The target is a bacterial polymerase nucleotidyl transferase domain-containing protein.

Target sequence: MPVRSLNSSVLRWPDKGRVDRAIRHWSREQAHKHPHLLRIGYFGSYARGDWGVGSDLDLLVVVESSELPFERRGLGFDTTKLPVPVDLLVYTVEEWGRLKKSPFGRRLARETVWVWERGPSPGRRACA

Starting binder: GPPPPPPAAAERAAERARLRRKLEFLLEMMRDVEEDGPLNPDELRYLKAMYYRAMRKLERLDRQ

Modelled complex:
């Protein structure tokens, strides 16, 4: 199979630092657009540190509530500015609270690097 | 000095390993949904779509 010299173009798959900076910038933009947005983080290979060629970015978004079916919740978050393809999970705070109780959800919570969280206001506790 | 960059075969092997870890993660997540009940009605369908997308990536890589 012929492979063009693209692998010799010195363009490497985006590293964790570039991706982390991009997510933090993107998250601030999304927080301004979406007042019910509570937290954004990433998991998967970028969070674990074993990213490389072909890695997606796995995003986790927690919102206060949603009237949308699960599969459509991500449509409101334009990820095309991010430097790699994105898989996006959007949970409500109630759903995230229930997910964290399972052994799988606890592992997901431990793996996730949270990059943005809405600040507490008087009388409200931050989500965990 | 510093170790040399990995050869192309090692990079492809690492990419396959990452895809397998993602497939295993998605299978575990889907099992969690089946055992504990979905958090919402469309969760399992969405996770299956993610799984098949990752599977197709692995299949393309295996043809190389």
């Amino acid at each position: 199979m012929p492979v063009r010299s693209l692998n010799s173009s010195v363009l490497r798959w985006p590293d964790k630092g570039r991706v982390d900076r991009a997510i933090r910038h993107w998250s601030r933009e999304q927080a301004h657009k979406h007042p019910h947005l509570l937290r954004i983080g990433y998991f998967g290979s970028y969070a674990r540190g074993d990213w490389g060629v072909g890695s997606d970015l796995d995003l986790l978004v927690v919102v206060e509530s949603s009237e949308l079916p699960f599969e459509r919740r991500g449509l409101g978050f334009d990820t095309t500015k991010l430097p790699v393809p994105v898989d996006l999970l959007v949970y409500t705070v109630e759903e995230w609270g229930r997910l964290k109780k399972s052994p799988f959800g606890r592992r997901l919570a431990r793996e996730t690097v949270w990059v943005w969280e809405r600040g507490p206001s008087p009388g409200r506790r931050a989500c965990a | 000095g510093p170790p040399p960059p990995p050869p192309a075969a090692a990079e492809r092997a690492a990419e396959r390993a990452r895809l397998r870890r993602k497939l295993e993660f998605l299978l575990e997540m889907m099992r969690d949904v089946e055992e504990d009940g979905p958090l919402n009605p469309d969760e399992l369908r969405y996770l299956k779509a993610m799984y098949y997308r990752a599977m197709r990536k692995l299949e393309r890589l295996d043809r190389q």

All structures and binding effects here are computational predictions, with no experimental measurements behind them.

## Positions 28, 29 and 46

What do E28->Q, M29->Y and Y46->F do to the starting binder, our first reference? E28 touches target F104 and pairs with R107, M29 packs against target L89, Y91 and F104, and Y46 lies against target F70, E71 and L89 while hydrogen-bonding to the L88 backbone.

This candidate is expected to be a much weaker binder. It docks differently, with Q28 disengaged and Y29 on target F104. Binder F46 moves among target F43, L89, Y91, L99, F104 and L108, perhaps because it has no hydroxyl to hold it in place.

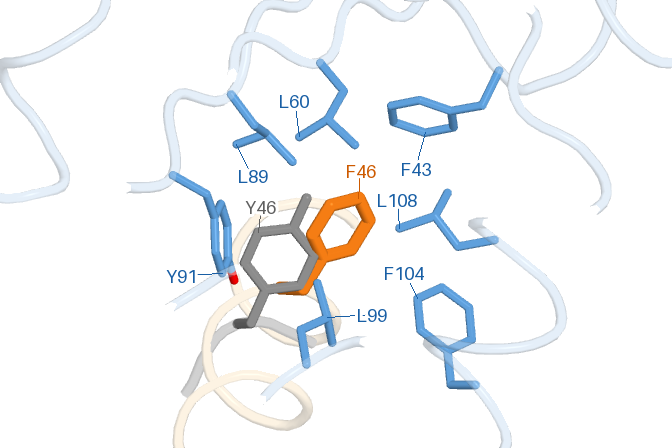
Y46->F near target F43, L89, Y91 and F104, with the old binder laid onto the new pose (old side chain gray, new orange, target residues blue). In every panel, a dashed line is a polar contact in that particular model; only those that persist from model to model count as bonds in the text.

## Positions 18, 28 and 46

How about R18->Y, E28->M and Y46->L? Besides the E28 and Y46 contacts, these involve R18, which rests on target W51 and G52 and hydrogen-bonds to S55 and the V53 backbone.

The set is predicted to be strongly deleterious. No reliable pose emerges, so contacts cannot explain the result.

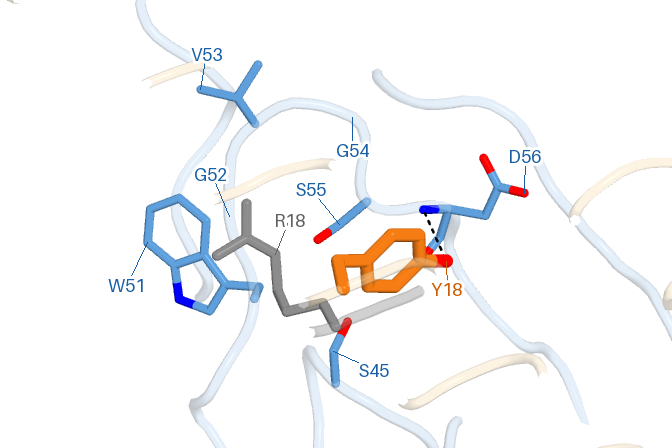
R18->Y beside target W51, G52, V53 and S55.

## Positions 11, 22 and 25

Can the first helix take E11->D, K22->A and F25->W? E11 has no lasting contact, K22 forms salt bridges with target D56, D58 and D87, and F25 nestles against target F43, F104 and L108.

A much weaker binder is expected. W25 keeps the same partners, while D11 and A22 hold nothing. Leaving the target's aspartates without that lysine is the likeliest cost.

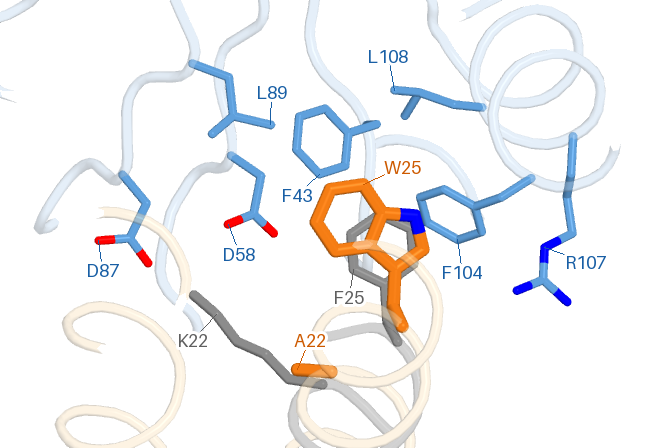
F25->W and K22->A with target F43, D58, D87, F104 and L108.

## Positions 25, 32 and 45

What if F25->L, D32->L and R45->L go in together? F25 occupies the hydrophobic patch, D32 hydrogen-bonds to target S102 and touches F104, and R45 pairs with target E71.

The leucines are predicted to be highly deleterious. L25 no longer reaches target L108, L32 merely rests on S102, and L45 lets go. Leucine can replace neither a hydrogen bond nor a salt bridge, which probably adds to the lost packing.

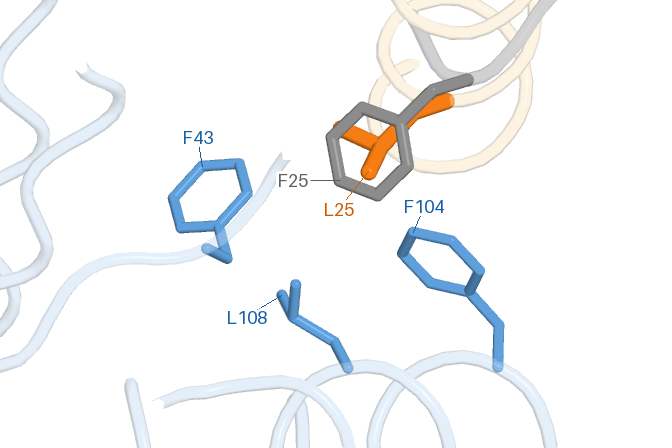
F25->L against target F43, F104 and L108.

## Positions 21, 28 and 40

Where do R21->F, E28->K and N40->F lead? R21 pairs with target D50 but sits near the like-charged R48. E28 pairs with target R107, and the loop residue N40 touches target F70 and hydrogen-bonds to E95.

The result is expected to be a far weaker binder, and its pose is uncertain. A lysine facing target R107 could be repelled, though that is only a chemical guess.

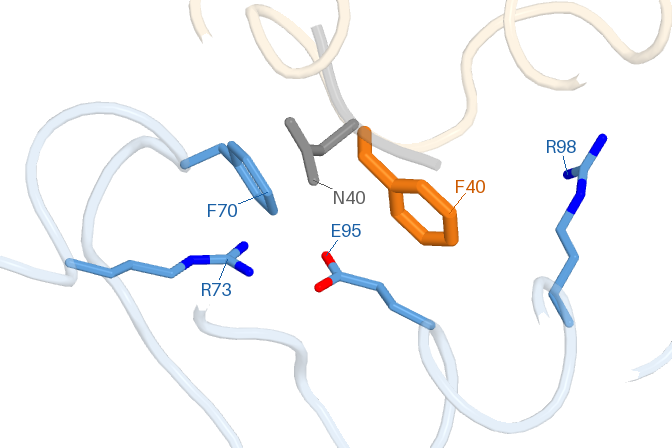
N40->F near target F70, R73, E95 and R98.

## Positions 40, 46 and 57

How does the binder fare with N40->K, Y46->W and K57->H? N40 bonds to target E95, Y46 to the target's L88 backbone, and K57 forms a salt bridge with target D56.

This combination is predicted to be strongly deleterious. W46 packs in the same area without the hydrogen bond, K40 only grazes target E95, and H57 brushes target G54. Binder L39 also loses packing. Extra bulk apparently does not make up for the missing interactions.

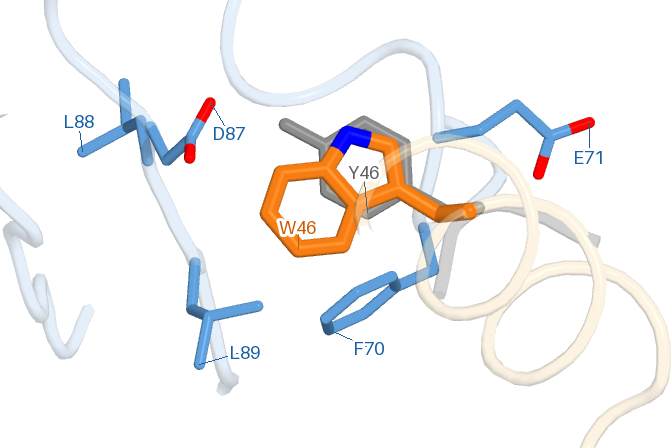
Y46->W among target F70, E71, L88 and L89.

## Positions 15, 25 and 39

What follows from E15->D, F25->N and L39->Q? E15 skims target V53 and G54, F25 covers target F43, F104 and L108, and L39 lies against target Y91, E95, R98 and L99.

The candidate is expected to be a much weaker binder. D15 remains peripheral, N25 keeps only target F104, and Q39 loses its grip. The amides probably suit these largely nonpolar surfaces poorly.

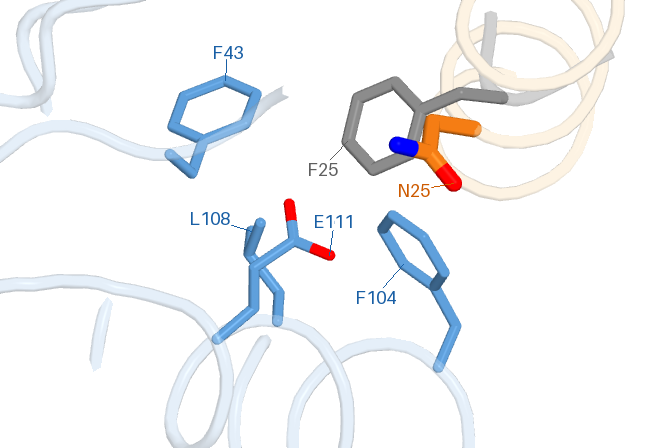
F25->N facing target F43, F104 and L108.

## Positions 15, 42 and 64

What is the effect of E15->A, D42->Y and Q64->R? E15 is at the edge of the interface, D42 sits close to the like-charged target E71, and Q64 has no regular partner.

Together they are predicted to be highly deleterious. Y42 packs against target E71, removing the charge conflict, while A15 and R64 contribute little. The contacts do not explain the drop.

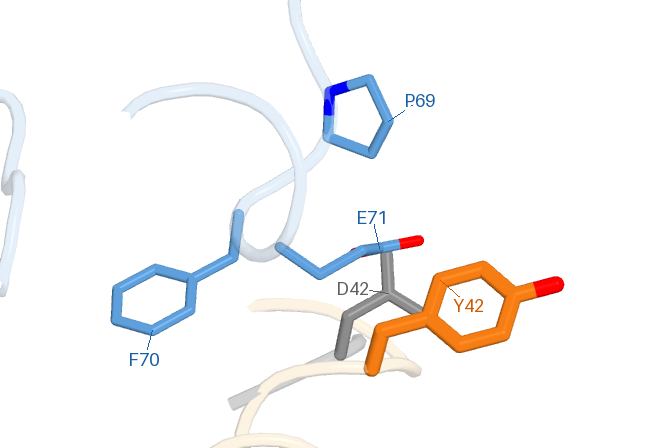
D42->Y beside target P69, F70 and E71.

## Positions 28, 32 and 46

Do E28->D, D32->I and Y46->H suit this surface? The old residues make polar links to the target's R107, S102 and L88 backbone, respectively.

A far weaker binder is expected. H46 keeps the backbone bond but loses target L89. The shorter D28 misses target R107, and I32 packs against target L99 and F104 without bonding to S102. Those lost polar links may outweigh the new packing.

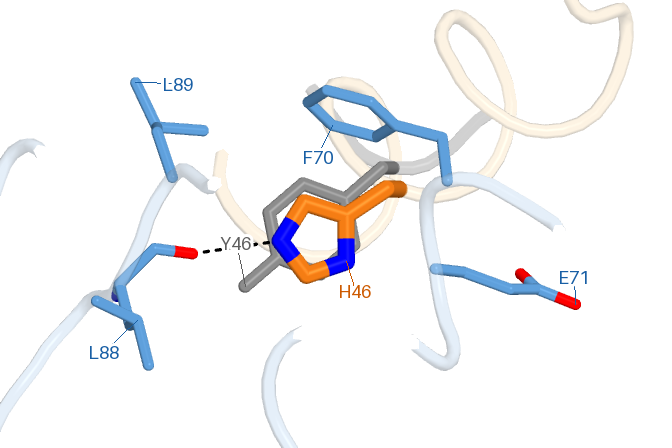
Y46->H near target F70, E71, L88 and L89.

## Positions 28, 40 and 53

What about E28->D, N40->F and R53->E? E28 pairs with target R107, N40 bonds to target E95, and R53 forms a salt bridge with target D87.

These mutations are predicted to be strongly deleterious, and the binder cannot be placed with confidence. Putting an acid opposite target D87 is one plausible cause.

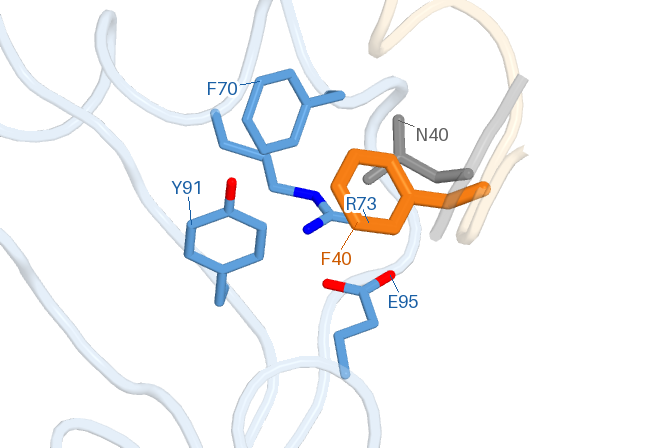
N40->F near target F70, R73, Y91 and E95.

## Positions 28, 36 and 43

What comes of E28->D, D36->E and E43->Y? E28 reaches target F104 and R107, D36 brushes target S102, and E43 rests on target F70 while hydrogen-bonding to Y91.

This candidate is expected to be a much weaker binder. With no dependable pose, the cause stays open.

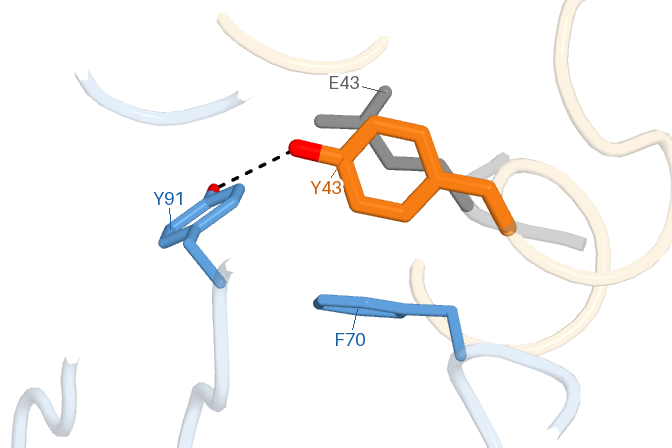
E43->Y beside target F70 and Y91.

## Positions 40, 46 and 53

How do N40->Y, Y46->N and R53->H play out? N40 and Y46 both touch target F70 and bond to the target's E95 and L88, respectively, while R53 pairs with target D87.

The trio is predicted to be severely deleterious, with no trustworthy pose. Each aromatic tried at position 40 has ended this way, hinting at a poor fit, though none was tested alone.

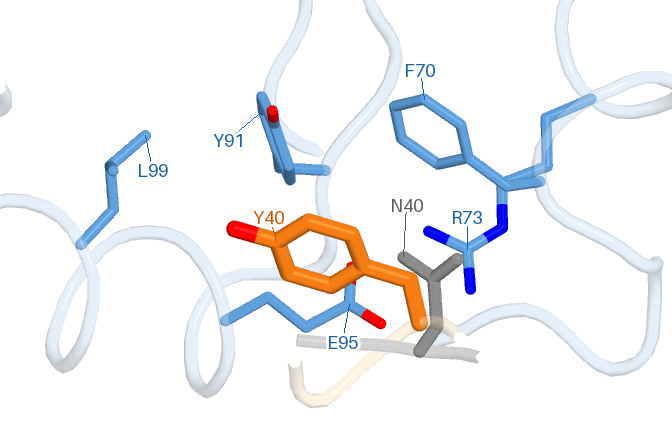
N40->Y near target F70, R73, Y91 and E95, with the variant laid onto the earlier design's pose.

## Positions 28, 46 and 57

What happens with E28->Q, Y46->F and K57->Q? E28 and K57 form salt bridges with target R107 and D56, and Y46 bonds to the target's L88 backbone.

A weaker binder is expected, by a smaller margin than before. Q28 and F46 keep their packing partners, and Q57 disengages. The salt bridges and backbone bond are gone, which probably accounts for the decline.

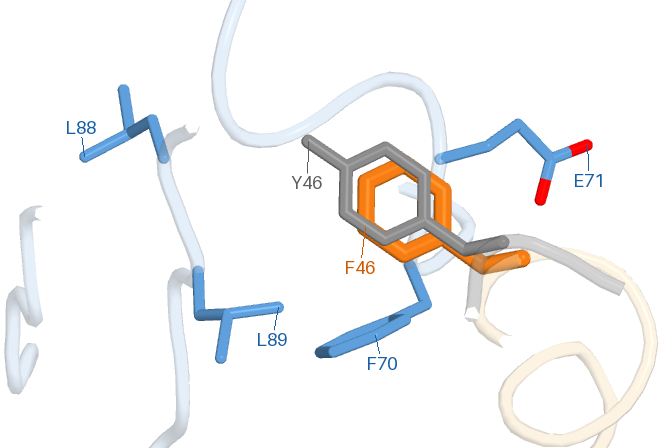
Y46->F among target F70, E71, L88 and L89.

## Positions 15, 21 and 22

How does the interface respond to E15->L, R21->I and K22->E? E15 makes only glancing contact, R21 pairs with target D50, and K22 with target D56, D58 and D87.

The change is predicted to be strongly deleterious and yields no convincing pose. Electrostatics offers a likely reason, since a glutamate at position 22 would face a cluster of target acids.

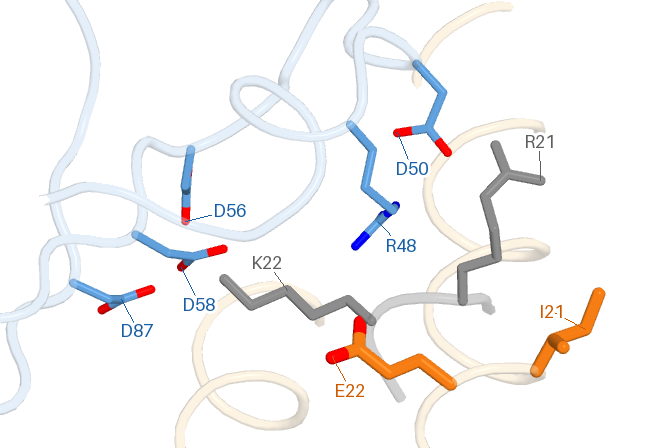
K22->E and R21->I with target R48, D50, D56, D58 and D87.

## Positions 43, 47 and 53

What do E43->M, L47->Y and R53->K bring to the second helix? E43 contacts target F70 and bonds to Y91, L47 hardly reaches target L89, and R53 pairs with target D87.

This candidate is expected to be a stronger binder and becomes the reference, carrying all three mutations forward. M43 packs against target F70, Y91 and E95, Y47 touches F70 and takes over the hydrogen bond to Y91, and K53 preserves the salt bridge. Although binder N40 loses its bond to target E95, the aromatic patch seems better covered. No mutation can be credited alone.

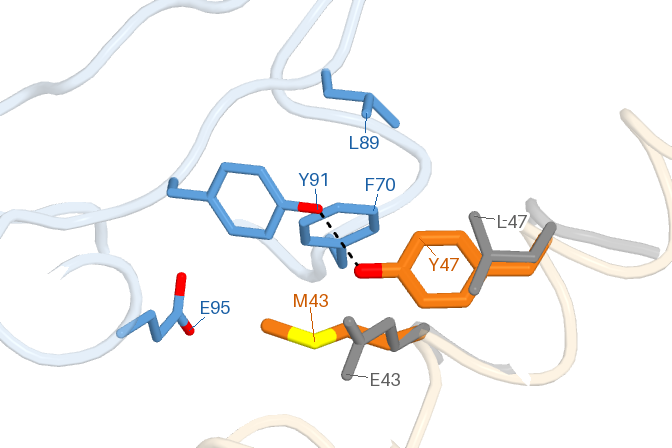
E43->M and L47->Y with target F70, L89, Y91 and E95.

## Positions 21, 38 and 46

What happens when R21->H, P38->N and Y46->Q are added? R21 lies between target D50 and R48, P38 has no stable contact, and Y46 packs against target F70, E71 and L89 and bonds to the L88 backbone.

The set is predicted to be beneficial, and this candidate becomes the reference. H21 hydrogen-bonds to target R48 and R107, and N38 engages target R98 through packing and a binder backbone hydrogen bond. Q46 keeps the tyrosine's packing partners and backbone bond, so a ring appears unnecessary there. Binder N40 regains its bond to target E95, and binder D32 adds one to the target's F104 backbone. The gain may be shared among these changes.

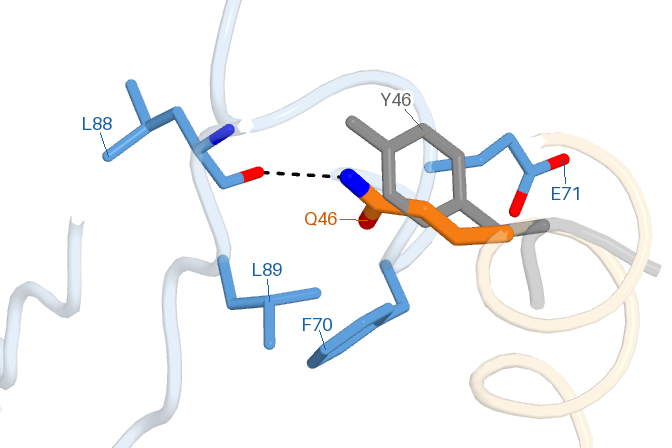
Y46->Q among target F70, E71, L88 and L89.

## Positions 11, 15 and 21

What difference do E11->I, E15->H and H21->R make? In this reference E11 rests on target V53, E15 skims target V53 and G54, and H21 bonds to target R48 and R107.

They are predicted to be roughly neutral, so the reference stays. I11 keeps target V53, H15 packs against target G54, and R21 again pairs with target D50 while sitting near R48. Histidine therefore may not have driven the previous gain, though the accompanying mutations could mask its effect.

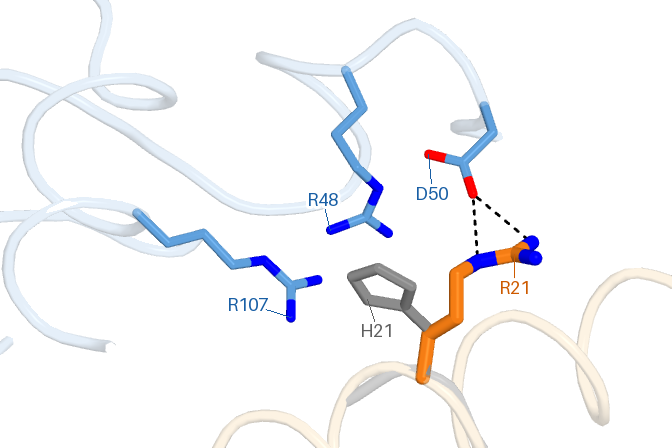
H21->R near target R48, D50 and R107.

## What the target wants

The best design carries R21->H, P38->N, E43->M, Y46->Q, L47->Y and R53->K. It is expected to be a stronger binder than the start, and its interface is modelled with confidence.

Final binder: GPPPPPPAAAERAAERARLRHKLEFLLEMMRDVEEDGNLNPDMLRQYKAMYYKAMRKLERLDRQ

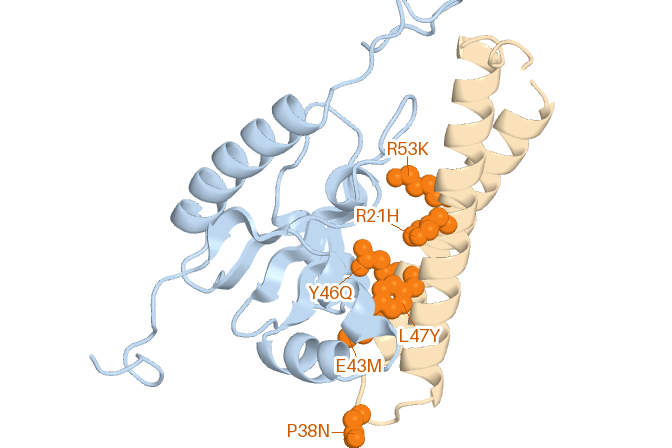
The final complex, with the target pale blue, the binder pale orange and side chains that differ from the start as orange spheres.

Because mutations always came in groups, preferences at single positions are inferences. On the first helix, the predictions favor R18 along the target's D50 to S55 loop, and a positive K22 facing target D58 and D87. They favor hydrophobic F25 and M29 around target F104, flanked by E28 and a hydrogen-bonding D32. Position 21 appears to accept histidine or arginine.

In the loop, they favor N38 and a nonpolar L39 at target R98, with a small polar N40 at target E95. On the second helix, they favor M43 and Y47 around target Y91, and a residue such as Q46 that both packs against target L89 and bonds to the L88 backbone. Positive side chains at 45, 53 and 57 complement target E71, D87 and D56.

The predictions argue against acids at binder positions 22 and 53, smaller side chains at 25, aromatics at 40, and giving up polar links to the target for hydrophobic bulk alone.